Side-chain swaps in a minibinder against bacterial adenylyl-sulfate kinase

The target was bacterial adenylyl-sulfate kinase.

Target sequence: MTAGQYDTVWLTGLSGAGKSSIADALARQLKEQGCAVAVLDGDQLRHGLNRDLGFTPQDRHENIRRTAEVARLMNGAGLTVIAAFISPYRADRAMAAAIIGAAHFIEVHVSTPLAVCEARDPKGLYEKARAGKLAQFTGVSAPYEAPLAAALTLDTGTLALDESVERICRYLRQRP

Starting binder sequence: RRRRARRFARVFRRAARIFSPEGSREFFSDLFELFRDIFIDFSDDFDDRRDLRRYFRRFRRRFR

All structures and binding effects here were predicted from computer models, and none was measured.

The first trial put methionine in place of the binder's Ile18 and lysine in place of Glu22, both in its first helix. Ile18 had rested against the target's Glu69 and Leu73, and Glu22 had formed a salt bridge with its Arg65. Were the binder to take on both swaps, the predicted result would be a large loss of binding. The variant could not be placed reliably on the target. Lysine facing arginine may have turned attraction into repulsion, though methionine could share the blame.

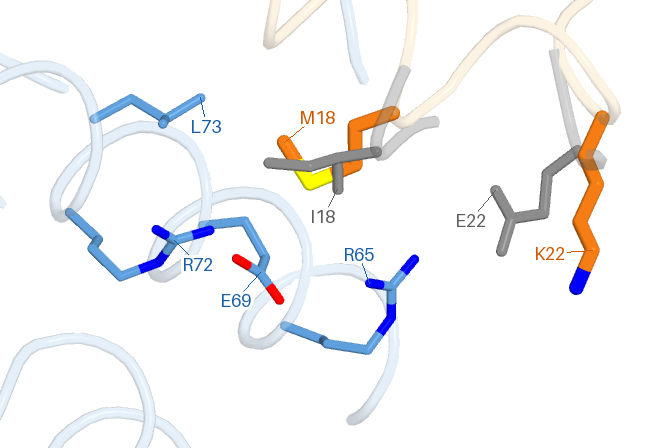
Methionine at 18 and lysine at 22 near the target's Arg65, Glu69 and Leu73, with old side chains gray, new ones orange and target residues blue. In every panel, a dashed line is a polar contact in that particular model; some don't hold up in repeat predictions, and the text doesn't count them.

Trial 2 tried tryptophan in place of Phe27 and serine in place of Asp30, in the second helix. Phe27 had touched the target's Leu49 and Arg66, while Asp30 had touched Gly48 and Leu49 and paired with Arg51. In the parent, meaning the best design so far, these swaps seemed strongly unfavorable to predicted binding. No dependable pose emerged. Crowding by the larger ring and loss of the salt bridge were both plausible causes.

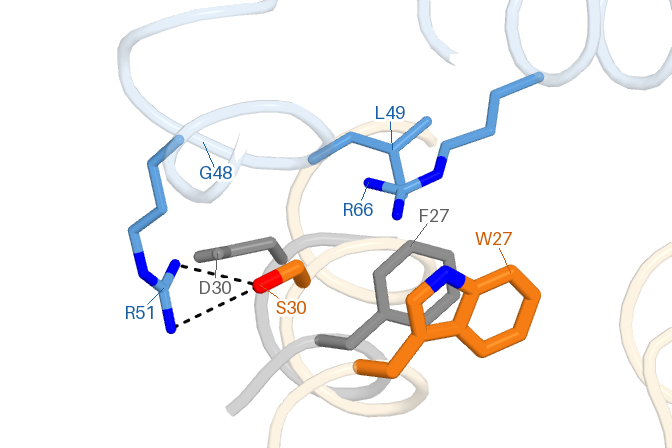
Tryptophan at 27 and serine at 30 with the target's Gly48, Leu49, Arg51 and Arg66.

Trial 3 put tyrosine in place of Arg7 and tryptophan in place of Arg14. Arg7 had leaned on the target's Ala77 and hydrogen-bonded to its backbone, and Arg14 had lain against Leu73, near the like-charged Arg72. The pair made computed binding much weaker. With no trustworthy pose, I could only guess that rigid rings fitted badly where flexible arginines had been.

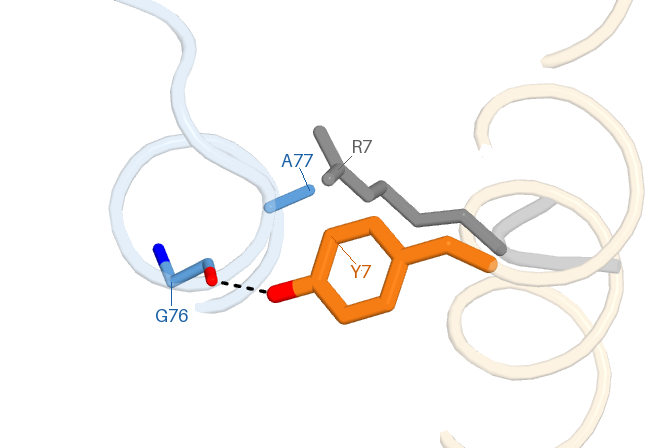
Tyrosine at 7 beside the target's Gly76 and Ala77.

Trial 4 used asparagine in place of Phe42, at the end of the second helix, where the ring had touched the target's Ala36. This swap was evaluated and was predicted to help binding. Asparagine kept the Ala36 contact and added a hydrogen bond to the backbone of the target's Val37. Its small amide probably suited the available backbone of that strand, which a phenyl ring could not engage in the same way. This variant became the parent, and Asn42 was carried forward.

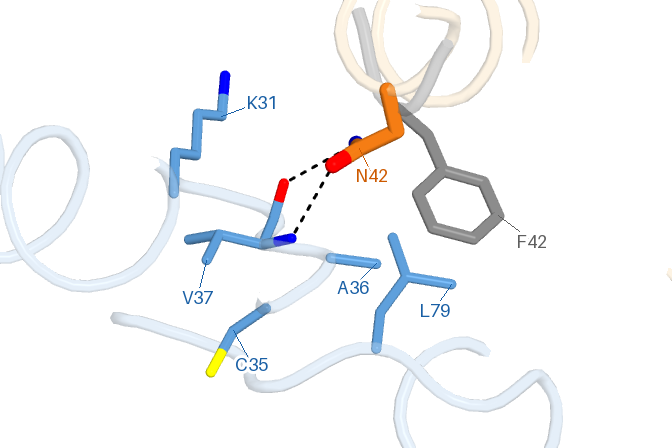
Asparagine at 42 beside the target's Cys35, Ala36 and Val37.

Trial 5 put leucine in place of Phe59, a third-helix residue with no lasting target contact. The call on predicted binding was neutral. Leucine also stayed clear of the target, so trading one hydrophobic residue for another there apparently mattered little. The parent stayed as it was.

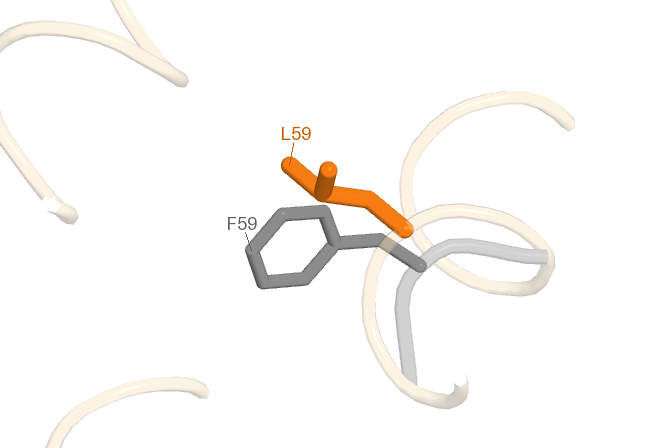
Leucine at 59, with no target residue close enough to draw.

Trial 6 combined tyrosine in place of Phe8, in the first helix, with leucine in place of Phe59. Neither original had touched the target consistently. Were the binder to adopt both, the expected result would be essentially no change in binding. Neither new side chain found a steady partner, which likely explained it, and neither was kept.

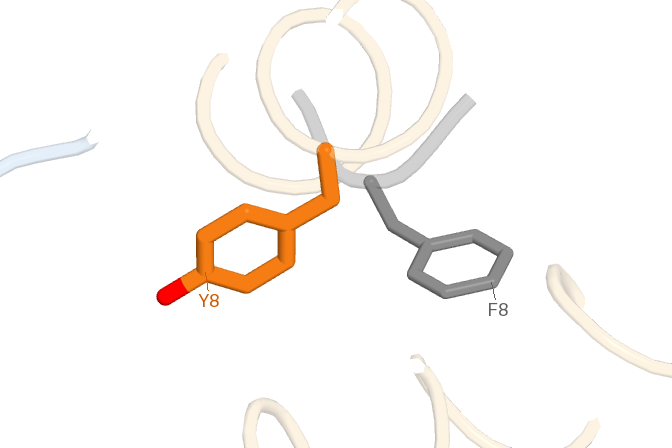
Tyrosine at 8, with no target residue near enough to show.

Trial 7 tried leucine in place of Ser43, in the loop after the second helix, where serine had no regular contact with the target. The swap seemed inconsequential for modelled binding. Leucine made none either, so its extra hydrophobic surface presumably had nothing to bury against. It was not adopted.

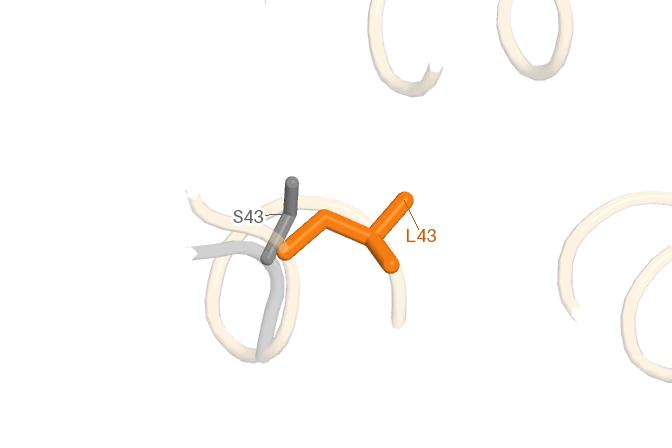
Leucine at 43, with no target residue within drawing range.

Trial 8 paired tyrosine in place of Arg7 with glutamine in place of Phe35. Arg7 had held the backbone of the target's Ala77, and Phe35 had sat on its Val70 and Met74. The swaps made predicted binding much weaker, and the binder's position became uncertain. A polar amide would be a poor match for that greasy patch, but tyrosine at 7 had also featured in trial 3, so neither swap could be singled out.

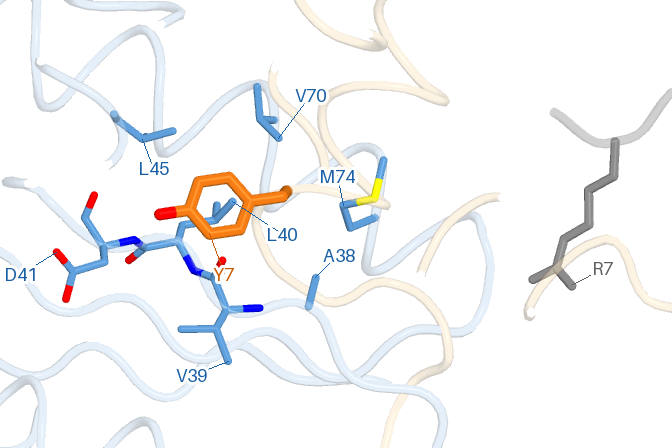
Tyrosine at 7, with the variant laid onto the earlier design's pose and target residues including Leu40, Leu45, Val70 and Met74 drawn.

Trial 9 put glutamine in place of Asp41, late in the second helix, which had only grazed the target's Lys31. On evaluation, it neither helped nor hurt computed binding. Glutamine grazed Lys31 too, and the binder's Leu34 picked up the target's Leu40. The charge seemed to be doing little in this parent, which was retained.

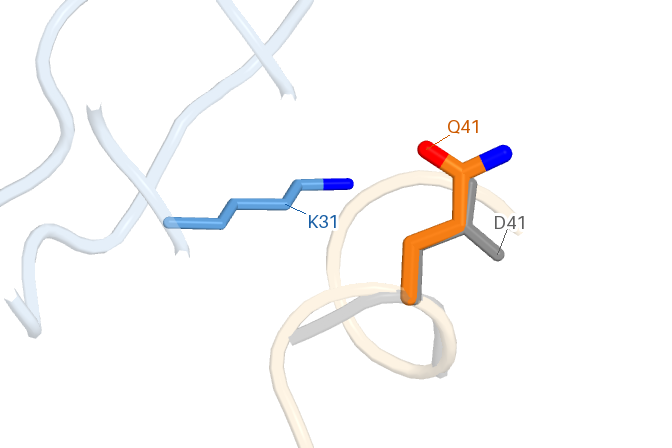
Glutamine at 41 near the target's Lys31.

Trial 10 used tryptophan in place of Leu31, a second-helix residue that had nestled against the target's Leu49. The predicted effect on binding was strongly unfavorable. No reliable pose was found. Since this was a lone swap and both side chains were hydrophobic, the likeliest explanation was too little room for the indole ring.

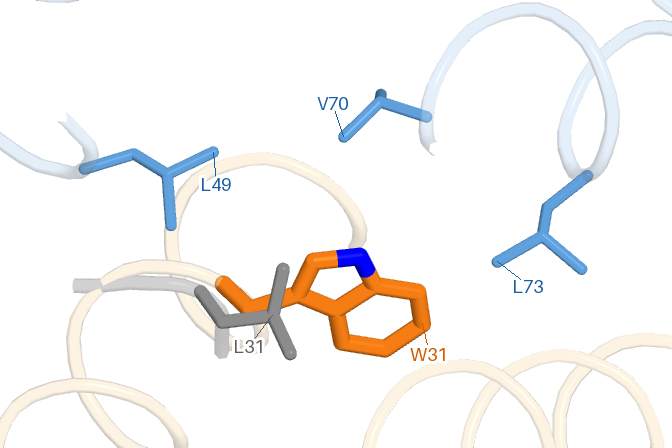
Tryptophan at 31 with the target's Leu49, Val70 and Leu73.

Trial 11 put arginine in place of Ala15, in the first helix, which had just brushed the target's Leu73. Were the binder to take this on, a large loss of binding would be expected. The model could not settle on a placement. Alanine's smallness may have let the helix lie close, whereas arginine brought bulk and a positive charge toward the target's Leu73 and Arg72.

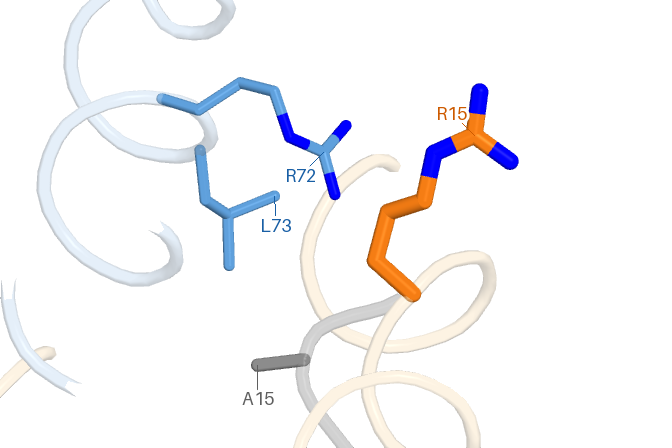
Arginine at 15 near the target's Arg72 and Leu73.

Trial 12 tried histidine in place of Ile18, which had lain against the target's Glu69 and Leu73. The swap seemed unfavorable to predicted binding. Histidine touched Glu69 and hydrogen-bonded to it but let go of Leu73. Elsewhere, the binder's Val11 gained the target's Ala77, and its Leu34 moved from the target's Leu45 to Leu40. The new hydrogen bond apparently did not repay the lost hydrophobic packing.

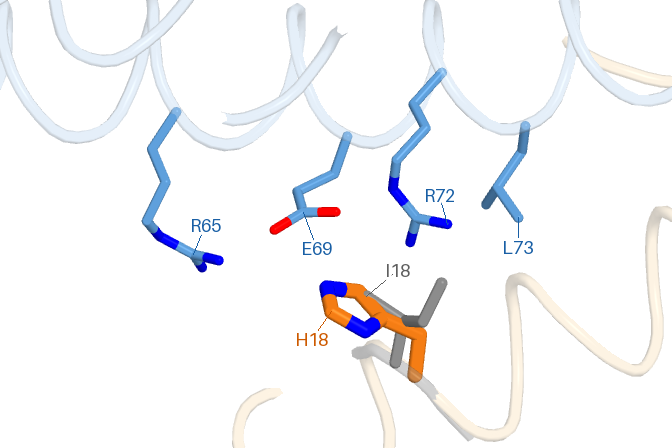
Histidine at 18 with the target's Arg65, Glu69, Arg72 and Leu73.

Trial 13 put glutamine in place of Phe27 and tyrosine in place of Asp30. The ring had touched the target's Leu49 and Arg66, and the acid had touched Gly48 and Leu49 while pairing with Arg51. Together the swaps made modelled binding weaker. Glutamine kept only Leu49, and tyrosine lay against Gly48, Leu49 and Arg51 with no salt bridge. The binder's Phe19 also lost the target's Glu69, and its Glu22 left both Arg65 and the like-charged Glu62. The lost ion pairs and thinner packing probably both counted.

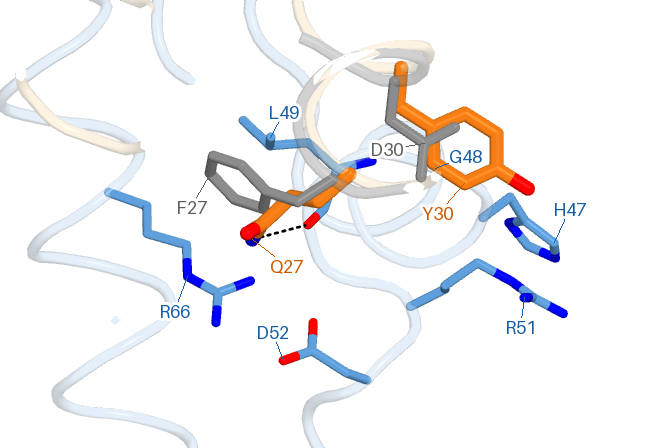
Glutamine at 27 and tyrosine at 30 with the target's Gly48, Leu49, Arg51 and Arg66.

Trial 14 combined tyrosine in place of Phe8 with arginine in place of Ser20, first-helix positions that had lacked steady target contacts. The pair was evaluated and was predicted to help binding. Tyr8 now lay on the target's Ala77 and Leu79, while Arg20 had no consistent partner. The binder's Val11 and Phe39 gained the target's Ala77 and its Phe35 gained Leu73, although its Ile18 lost Glu69.

This suggested a snugger seating around the end of that target helix. Tyrosine could not simply take the credit, because it had made no such contacts in trial 6, and arginine was never tested alone. Both swaps were carried forward in the new parent.

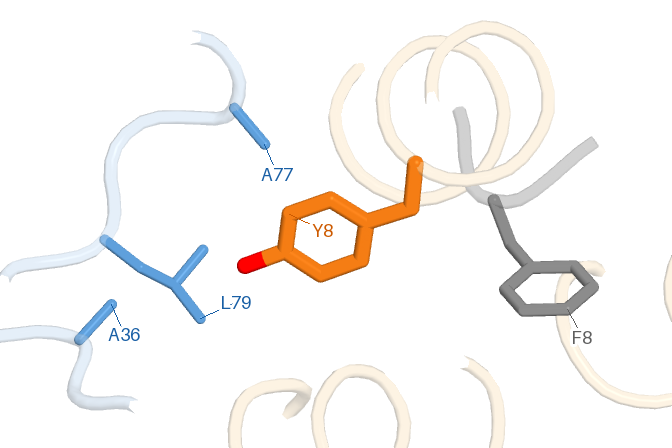
Tyrosine at 8 with the target's Ala36, Ala77 and Leu79.

Trial 15 returned to glutamine in place of Asp41, which in this parent formed a salt bridge with the target's Lys31. The call on predicted binding was strongly unfavorable. Glutamine only skimmed Lys31. The binder's Phe35 lost the target's Leu73 and its Phe39 lost Ala77, though its Ile18 regained Glu69. The contrast with trial 9 suggested that the acid mattered only once the binder sat where it could pair with the lysine.

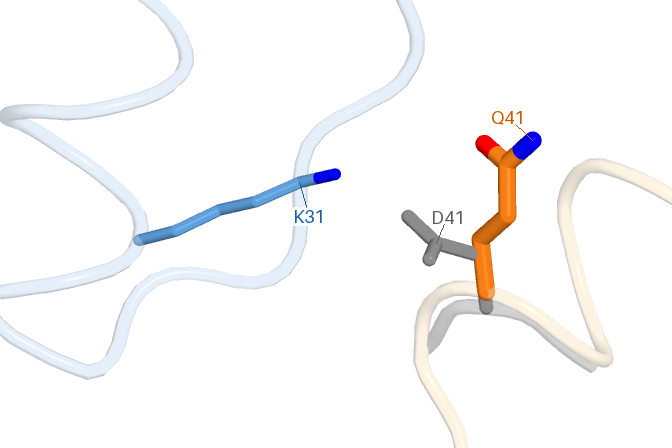
Glutamine at 41 beside the target's Lys31.

Trial 16 put tryptophan in place of Phe35 and tyrosine in place of Ile38. Phe35 had covered the target's Val70, Leu73 and Met74, and Ile38 had touched its Ala38 and Met74. Were the binder to accept both, the computed result would be a large loss of binding. No credible pose remained. Enlarging two residues a helical turn apart may have overfilled the space around Met74.

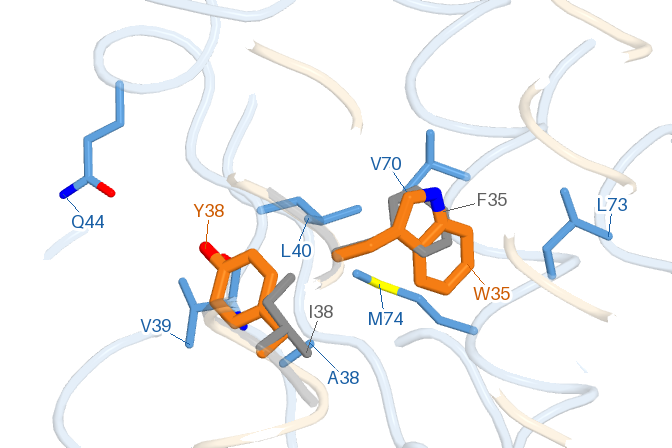
Tryptophan at 35 and tyrosine at 38 with the target's Ala38, Val70, Leu73 and Met74.

Trial 17 tried serine in place of Phe27, which had rested on the target's Leu49 and Arg66, and methionine in place of Phe35, which had spanned its Val70, Leu73 and Met74. The pair seemed very unfavorable to predicted binding. Serine scarcely reached the old partners, and methionine kept only Met74. The binder's Tyr8 also lost the target's Leu79, and its Ile18 lost Leu73. Removing both rings likely left the surface poorly filled, though their shares could not be separated.

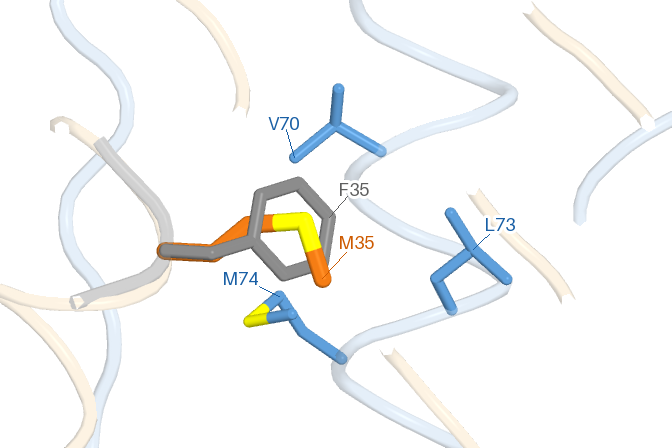
Methionine at 35 with the target's Val70, Leu73 and Met74.

Trial 18 used glutamine in place of Glu26, early in the second helix, which had lain against the target's Arg51 and formed a salt bridge with it. The swap made predicted binding weaker. Glutamine kept the contact without the bridge, and the binder's Phe35 and Phe39 lost the target's Leu73 and Ala77, respectively. With side-chain size nearly unchanged, the missing charge was the probable cause.

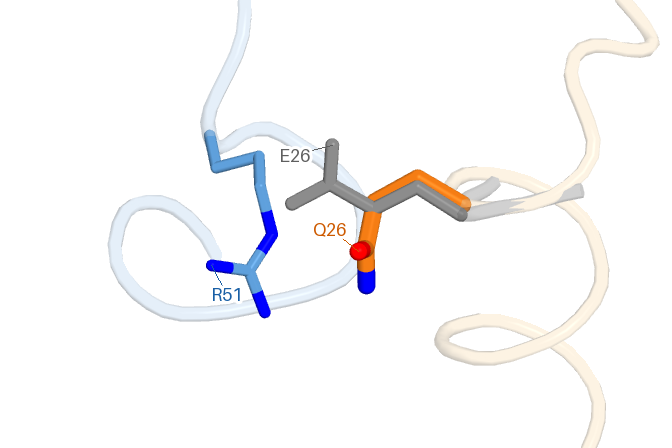
Glutamine at 26 beside the target's Arg51.

The best design overall came from trial 14 and carried Tyr8, Arg20 and Asn42. It was predicted to bind far better than the starting design, with a confidently modelled interface.

Final binder sequence: RRRRARRYARVFRRAARIFRPEGSREFFSDLFELFRDIFIDNSDDFDDRRDLRRYFRRFRRRFR

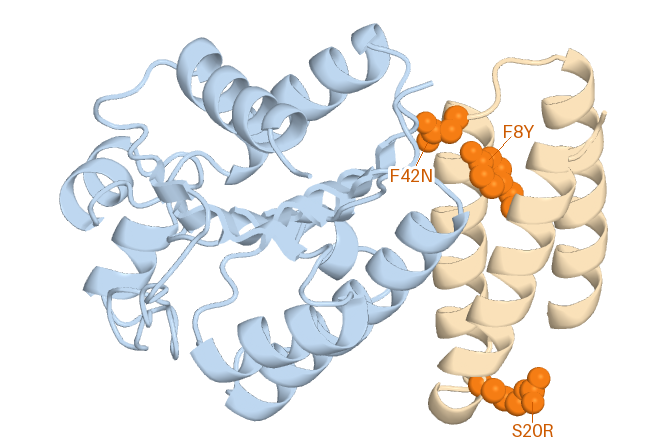
The whole final complex, with the target pale blue, the binder pale orange and side chains that differ from the start as orange spheres.

The predictions favored a closely fitted hydrophobic center over the target's Leu49, Val70, Leu73, Met74, Ala77 and Leu79. On the binder, that meant rings at Tyr8, Phe19, Phe27, Phe35 and Phe39, aliphatic side chains at Val11, Ile18, Leu31, Leu34 and Ile38, and a small residue at Ala15. Single swaps supported the choices at 15, 18 and 31, while the others rested on paired swaps or modelled contacts alone.

Around that center, the models favored acids facing the target's basic residues: Glu22 with Arg65, Glu26 and Asp30 with Arg51, and Asp41 with Lys31, with the clearest evidence at 26 and 41. They also favored hydrogen bonds to the target's backbone, from Asn42 to Val37 and, less certainly, from Arg7 to Ala77. The swaps at binder positions 43 and 59 offered nothing. The changes to avoid, by these predictions, were extra bulk at 15 or 31, polar replacements in the hydrophobic center, and removal of a charge already engaged in a salt bridge.